# Binding the loops and strands of a TNFR-Cys domain

A phenylalanine in a loop, next to a proline, is the most distinctive residue of this site. It belongs to our target, a TNFR-Cys domain-containing protein from tetrapods, and we approach it with a helical minibinder of 92 residues.

Target sequence: MYKLISCTLLVVLHIGITEGNSLKYPHYDPYTLTELQCDQCPPGTFVRDDCTVEKRTECAPCPFNYFNSEWNSYKDCQYCSSVCKELQVAKQECSSTSNRMCECMDGFFLDVEFCSPHKECPPGYGVIQQGV

Starting binder: QKLKNILEILEDYFKTEEELEEFVKEILENPELQWELYEALKELYKEESKEEILEKFEEAFEKRGIDWENNKYLKQFYDYAEYILEFIESQQ

Here is the predicted structure of the unmutated complex.
């Protein structure tokens, strides 16, 4: 009982301390020859300009069809490259914070990379082959 | 630079839904134009709220009876502009 409670408490404290440090990134300022700790940019944005001794990190919004899903120090965003396949629908559309996420339509499940029918699916939904 | 007067362009330059759709499609396909849109929205935000700016976008589309919410490109453009304005607002 005490060991489980103590482990849980220690994990919570470590997570809190780590989270405070993870919101910054190191940046070597070549002009001043010093290492700065710059604020990260929030999801949906990227670092346009690193911080300086006089200026905070400048964040900018991702371009259309690009995303960053996390607080980050990236100089650009990722392209929404996921495309829904046959018998899939978008669970999550592309947004500045998320790639497109696809799922199988009702009555189907993901079998490797294609949607396959469940037992007793209605006719016309469970066929992957042409002509059916 | 090209989009400095984005509201006037949306309100007055185009006569048809197809012309307006082509214009916004060009923006959505060109990151340099999207950057210009961001700069233009920053300037507008100095004088108006996010909600006031978005209402003017809606009025520009509806001025000619356009069902913009069911037009793929006009809806995407509006949603993207709203996102940009939310980011600008968060920087205050």
């Amino acid at each position: 009982m005490y060991k489980l409670i103590s482990c849980t408490l220690l994990v919570v404290l470590h997570i809190g301390i780590t989270e405070g440090n993870s919101l910054k990134y190191p940046h070597y300022d070549p002009y001043t020859l010093t290492e700065l700790q710059c604020d990260q940019c929030p999801p949906g944005t990227f670092v346009r300009d690193d911080c300086t001794v006089e200026k905070r990190t400048e964040c900018a919004p991702c371009p259309f069809n690009y995303f960053n899903s996390e607080w980050n120090s990236y100089k650009d965003c990722q392209y929404c490259s996921s495309v829904c396949k046959e018998l899939q629908v978008a669970k999550q559309e592309c947004s500045s914070t998320s790639n497109r996420m696809c799922e199988c339509m009702d009555g189907f499940f993901l079998d490797v990379e294609f949607c396959s029918p469940h037992k007793e699916c209605p006719p016309g939904y469970g066929v992957i082959q042409q002509g059916v | 630079q090209k989009l400095k007067n984005i509201l006037e362009i949306l309100e007055d330059y185009f006569k048809t839904e197809e012309e307006l759709e082509e214009f916004v499609k060009e923006i959505l396909e060109n990151p340099e134009l999207q950057w210009e849109l961001y700069e233009a929205l920053k300037e507008l935000y100095k004088e108006e709220s996010k909600e006031e700016i978005l209402e003017k976008f809606e009025e520009a589309f509806e001025k000619r009876g356009i069902d913009w919410e069911n037009n793929k490109y006009l809806k995407q453009f509006y949603d993207y502009a709203e996102y940009i304005l939310e980011f600008i607002e968060s920087q205050q």

All structures and effects here come from a computational model, so they are plausible predictions that no experiment has checked.

The phenylalanine is target F64, and binder residues L28 (helix 2), Q34 (helix 3), Q76 and Y80 (both helix 5) gather around it. Binder Y38, Y83 and F87 meet target P61, while binder W35, E39 and K42 face target R48 on a strand. Each round alters the binder and is compared with the reference, the best design so far.

## Around target F64

Round 1 combines E39D, Q76N and Y80Q, and predicted affinity is about the same. D39 keeps the salt bridge to target R48, and N76 still touches F64. Q80 preserves the tyrosine's hydrogen bond to the target C62 backbone and its F64 contact, but loses P63. Elsewhere, binder Q34 shifts its packing from F64 to P63, and binder P31 and W35 reach target Y66 and F46. The starting design remains the reference.

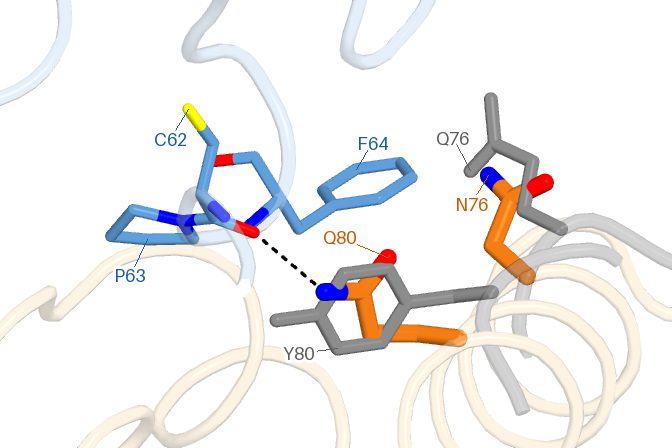
Y80Q and Q76N beside target C62, P63 and F64, with old side chains in gray, new ones in orange and target residues in blue. Dashes in these pictures mark polar contacts in a single prediction; the text goes by what most predictions agree on, which may be fewer bonds.

With L28F, in round 2, the binder is predicted to bind far more weakly. Both leucine and phenylalanine lie against target F64, and binder Q34 and I84 even gain contacts, so the contacts do not explain the loss. Perhaps the larger ring fits poorly on helix 2. L28 stays.

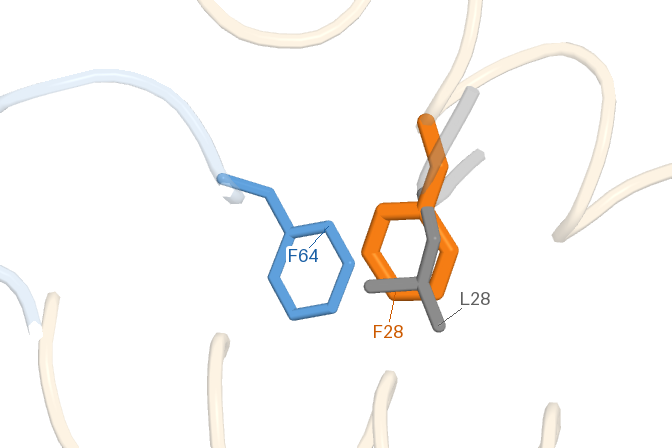
L28F beside target F64.

Round 3 tries Y80K, and predicted affinity is much lower. The tyrosine covers target P63 and F64 and bonds to the C62 backbone, whereas the lysine variant cannot be placed reliably. Since neutral glutamine is tolerated in round 1, the trouble may be a charge in a sheltered spot. Y80 is kept.

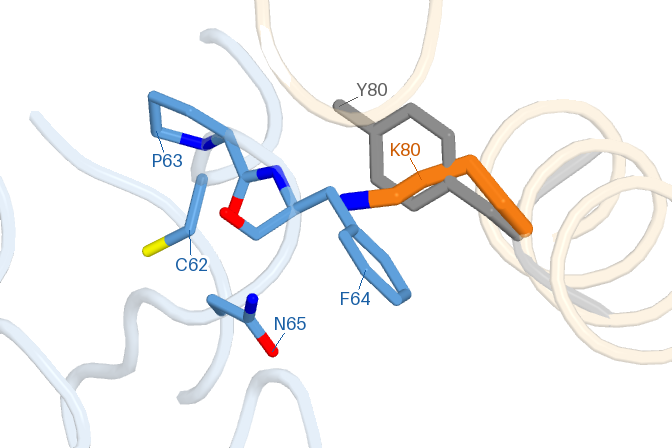
Y80K, overlaid on the earlier design's pose, with target C62, P63, F64 and N65.

Q76G, in round 4, gives lower predicted affinity. Glutamine rests against target F64, while glycine hardly reaches it, and a new contact between binder I84 and target P61 does not compensate. Lost packing is a likely cause, although glycine also tends to destabilize helices. The change is dropped.

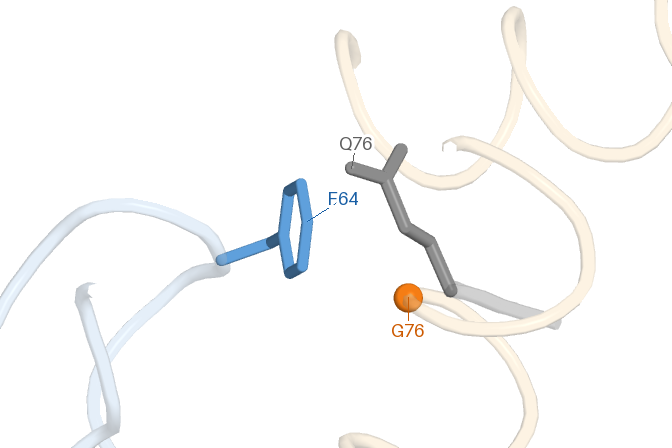
Q76G beside target F64.

## From target R48 to the S96 loop

Round 5 makes W35D, and the variant is predicted to bind more weakly. On helix 3, tryptophan spreads over target R48 and A60; aspartate only grazes R48. Binder Y83 also trades its P61 contact for a hydrogen bond to the target P43 backbone. A broad ring seems more useful here than a short side chain of opposite charge to the arginine, and W35 stays.

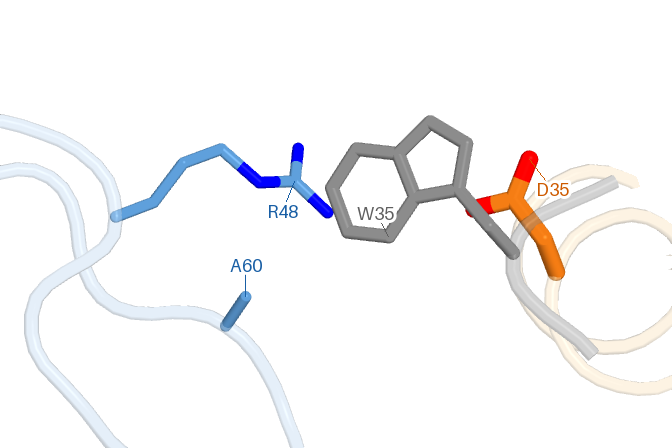
W35D with target R48 and A60.

In round 6, L28Q, Y80L and Y83R together leave predicted affinity much lower. The original residues contact target F64, P63 and P61, among others, and both tyrosines bond to the target backbone. The model finds no dependable arrangement for the variant, and we cannot apportion the loss among the changes. None is kept.

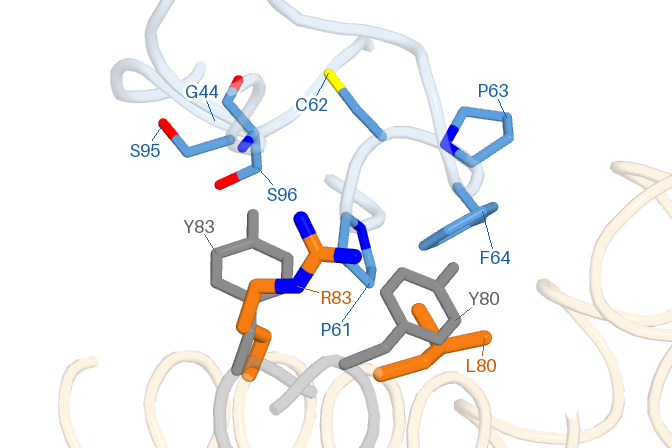
Y83R and Y80L with target G44, P61, C62, P63, F64, S95 and S96.

## Helix 3 along the target surface

Round 7 introduces P31H, and the binder is predicted to bind more tightly. Proline makes no lasting target contact in the reference, whereas histidine settles against target P63 and Y66. Its flat ring plausibly suits these two cyclic side chains. Binder Y83 also gains a bond to the target P43 backbone and I84 touches P61, though both contacts appear in weaker variants too. This design becomes the reference.

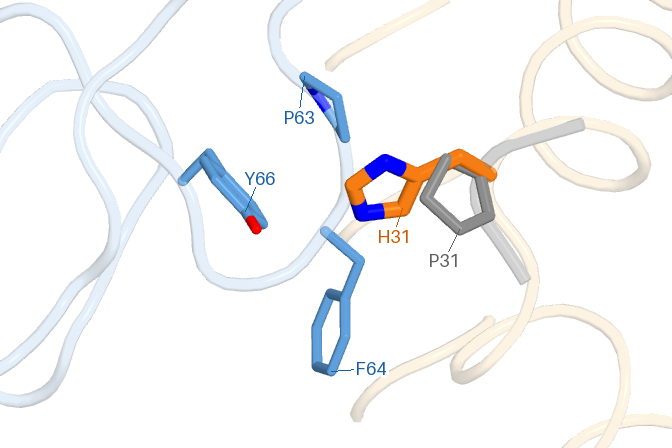
P31H with target P63, F64 and Y66.

Predicted affinity is far lower after Q34I, the change in round 8. Glutamine both touches target F64 and hydrogen-bonds to its backbone; with isoleucine, the position of the binder becomes uncertain. Isoleucine has no polar group to supply that bond, which probably matters more than any added hydrophobic surface. Q34 is retained.

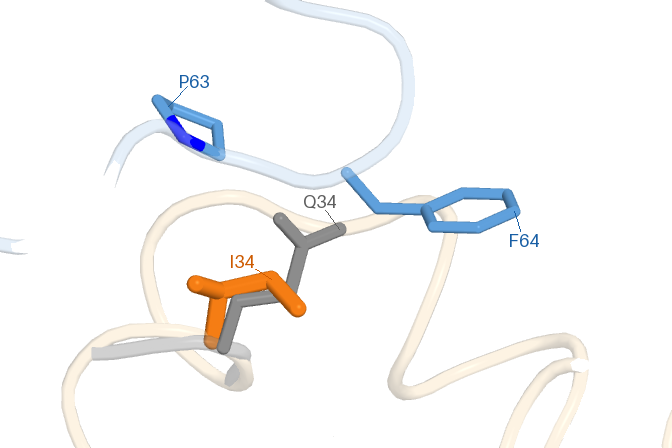
Q34I, overlaid on the earlier design's pose, with target P63 and F64.

Round 9 tests W35Y, with essentially no change in predicted affinity. Tyrosine covers target R48 and A60 as tryptophan does, and adds hydrogen bonds to R48 and E58. Those bonds may simply replace bonds to water. Read alongside W35D, this suggests that the aromatic ring is what counts. The reference keeps W35.

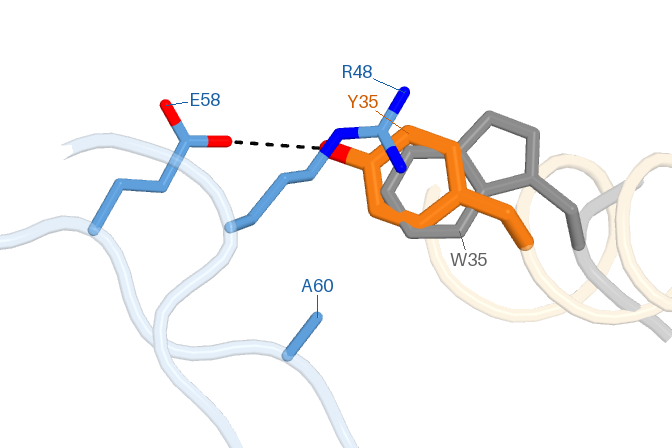
W35Y with target R48, E58 and A60.

## Binder loops and the contacts of helix 5

With N70K, in round 10, the binder is predicted to bind about as tightly as before. Neither residue at this loop position holds a contact with the target, so the added charge has no evident partner. It is not adopted.

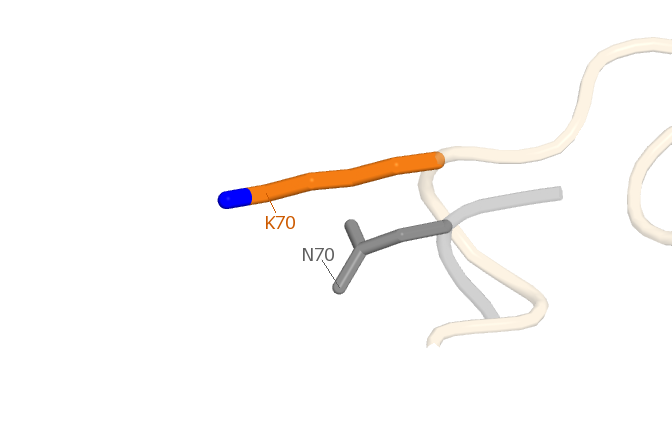
N70K, with no target residue near enough to be drawn.

Round 11 brings together L28Y, H31F and Y83I, and the variant is predicted to bind much more weakly. In the reference, L28 meets target F64, H31 meets P63 and Y66, and Y83 bonds to the P43 and G44 backbones. No trustworthy complex emerges for the variant. An aromatic residue at 28 recalls round 2, but any of the changes could contribute, and all are discarded.

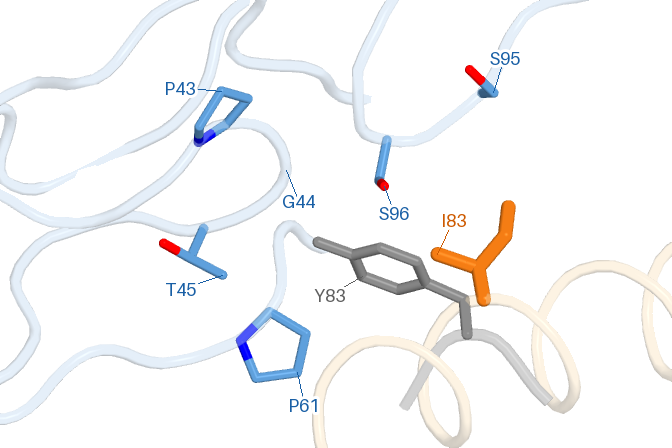
Y83I with target P43, G44, T45, P61, S95 and S96.

E48Y, in round 12, leaves predicted affinity roughly level. Binder position 48 lies in a loop, where neither glutamate nor tyrosine stays in touch with the target. The new ring apparently has no target surface to cover, and the reference stands.

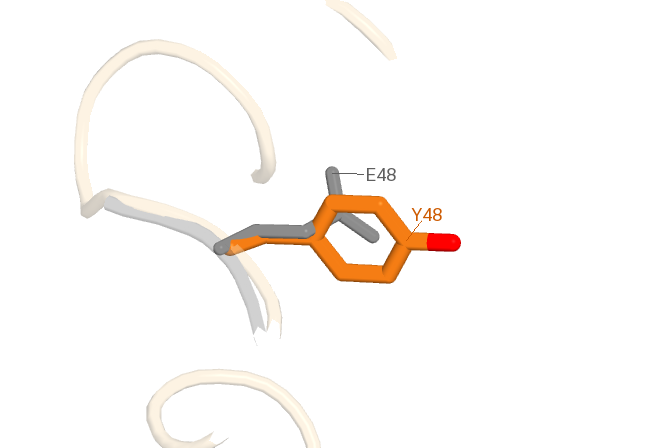
E48Y, with no target residue within drawing range.

Round 13 combines E62K, Q76D and Y83Q, and predicted affinity is higher. Binder position 62, on helix 4, has no persistent target contact before or after, and D76 touches target F64 as Q76 does. The clearest difference is at 83. Tyrosine bonds to the target P43 and G44 backbones and leans on G44 and S96, whereas glutamine bonds to both the backbone and side chain of S96. An amide suits a serine, but no round isolates this change, so the credit is shared. All three enter the new reference.

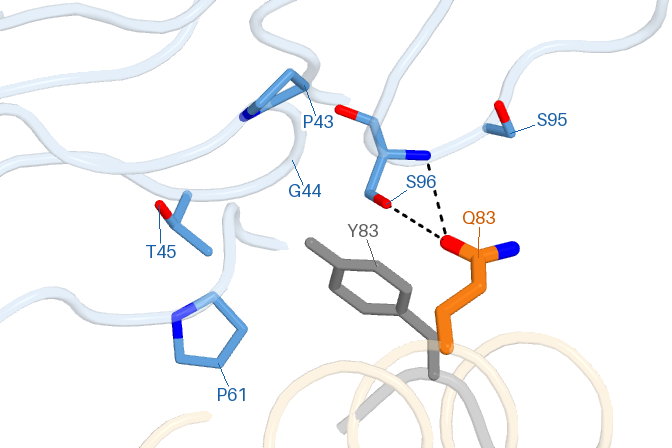
Y83Q with target P43, G44, T45, P61, S95 and S96.

## The side facing target R48 and A60

Round 14 makes E32G, and predicted affinity hardly moves. Neither residue at this helix 3 position engages the target steadily. Nearby, binder W35 loses its contact with target A60, apparently at little cost. E32 stays.

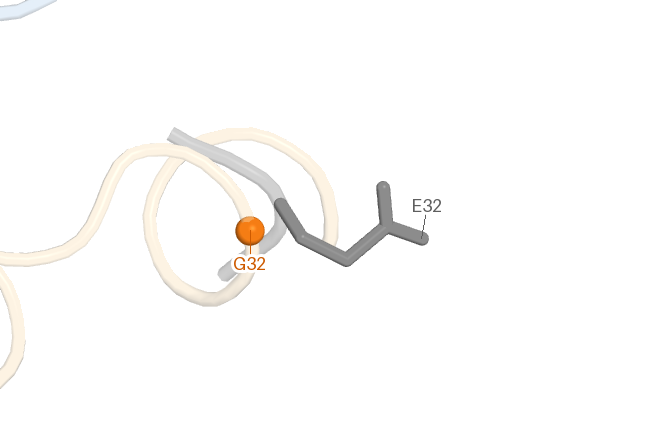
E32G, with no target residue close enough to show.

W35Y returns in round 15, now on the updated reference, and is predicted to bind about equally well. Tyrosine again keeps the packing on target R48 and A60 and adds bonds to R48 and E58, while binder Y38 picks up A60. Extra contacts need not raise predicted affinity, and W35 remains.

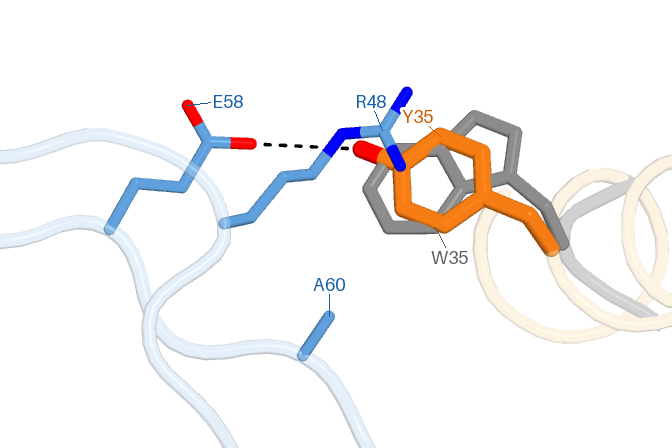
W35Y beside target R48, E58 and A60.

## The stretch from target P61 to F64

For L28I, Q34I and D76L, in round 16, predicted affinity is far lower. All three original residues touch target F64, and Q34 also contacts P63 and bonds to the F64 backbone. The variant has no well-defined placement. Q34I alone does similar damage in round 8, so it could suffice here, and we learn little about the other two. The set is dropped.

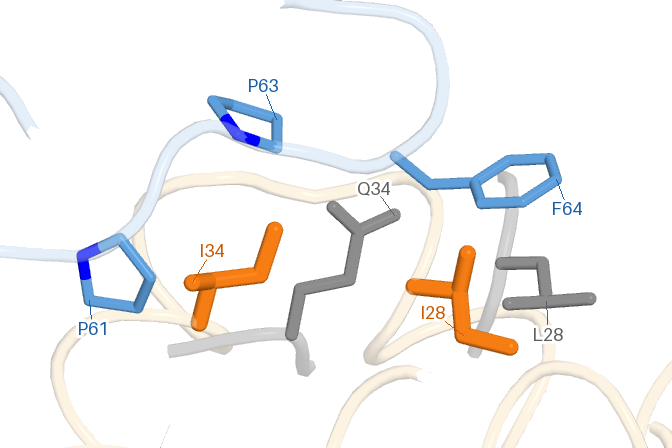
Q34I and L28I with target P61, P63 and F64.

Round 17 applies Y38Q, D76N and I84V, and this binder is predicted to bind far more weakly. Binder positions 38 and 84 still touch target P61, and 76 still touches F64, so the contacts offer no clear explanation. Smaller side chains may cover the proline less well, but that is an inference from combined changes. The reference is unchanged.

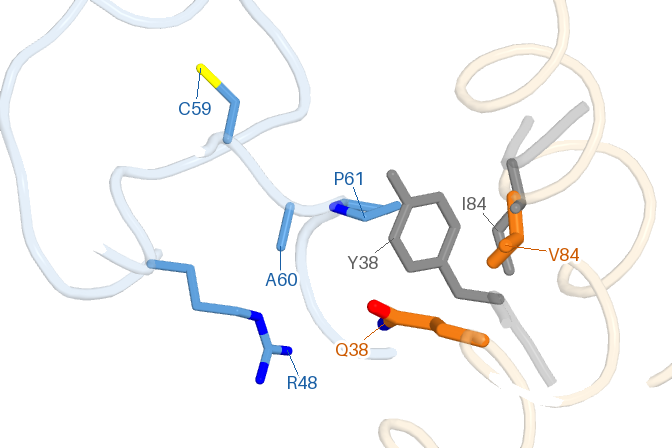
Y38Q and I84V with target R48, C59, A60 and P61.

Y38F, Y80H and I84M make up round 18, and predicted affinity is much lower. F38 and M84 keep contact with target P61. H80 covers P63 and F64 as tyrosine does, but its hydrogen bond goes to the backbone of F64 instead of C62. That switch may matter, as may the altered fit around P61; the round cannot separate them. None is carried forward.

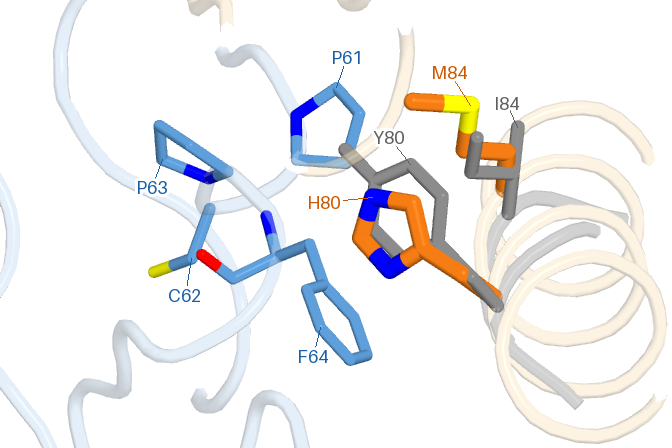
Y80H and I84M with target P61, C62, P63 and F64.

Round 19 tries K42Q, with no appreciable shift in predicted affinity. In the starting design this helix 3 lysine sits near the like charge of target R48, but in the current reference it has no stable target contact, and neither does glutamine. There may be little repulsion left to relieve. K42 stays.

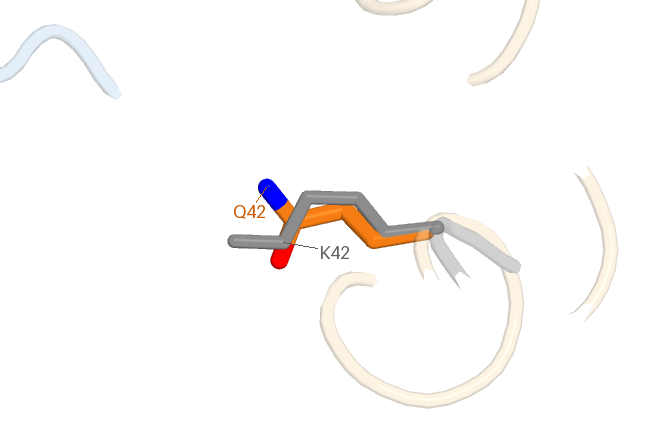
K42Q, with no target residue near enough to appear.

## What the target asks of a binder

The best design is the one from round 13, carrying P31H, E62K, Q76D and Y83Q. Its interface is modelled with confidence, and it is predicted to bind much more tightly than the starting design.

Final binder: QKLKNILEILEDYFKTEEELEEFVKEILENHELQWELYEALKELYKEESKEEILEKFEEAFKKRGIDWENNKYLKDFYDYAEQILEFIESQQ

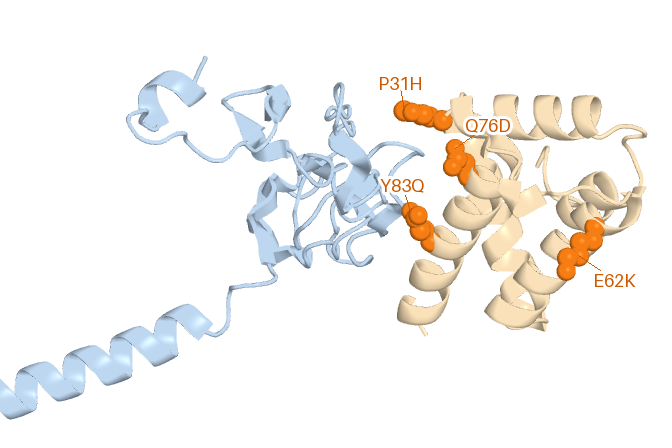
The whole final complex, with the target in pale blue, the binder in pale orange and side chains that differ from the start as orange spheres.

The predictions favor a binder that surrounds target P61 to F64 with both packing and backbone hydrogen bonds. At F64 they favor leucine at binder position 28, glutamine at 34, and a side chain at 76 that reaches the ring, such as aspartate or glutamine. Position 80 suits a neutral residue that bonds to the target C62 backbone: tyrosine, or possibly glutamine. Histidine at 31 extends the interface over target P63 and Y66.

Position 35 suits tryptophan or tyrosine against target R48. Binder Y38, I84 and F87 cover target P61, although the first two are changed only in combinations and F87 is never varied. Glutamine at 83, bonded to target S96, is favored as part of its group of changes.

The predictions argue against an aromatic ring at 28, isoleucine at 34, aspartate at 35, glycine at 76 and lysine at 80. Single changes that leave a residue out of contact with the target, at binder positions 32, 42, 48 and 70, offer no predicted gain.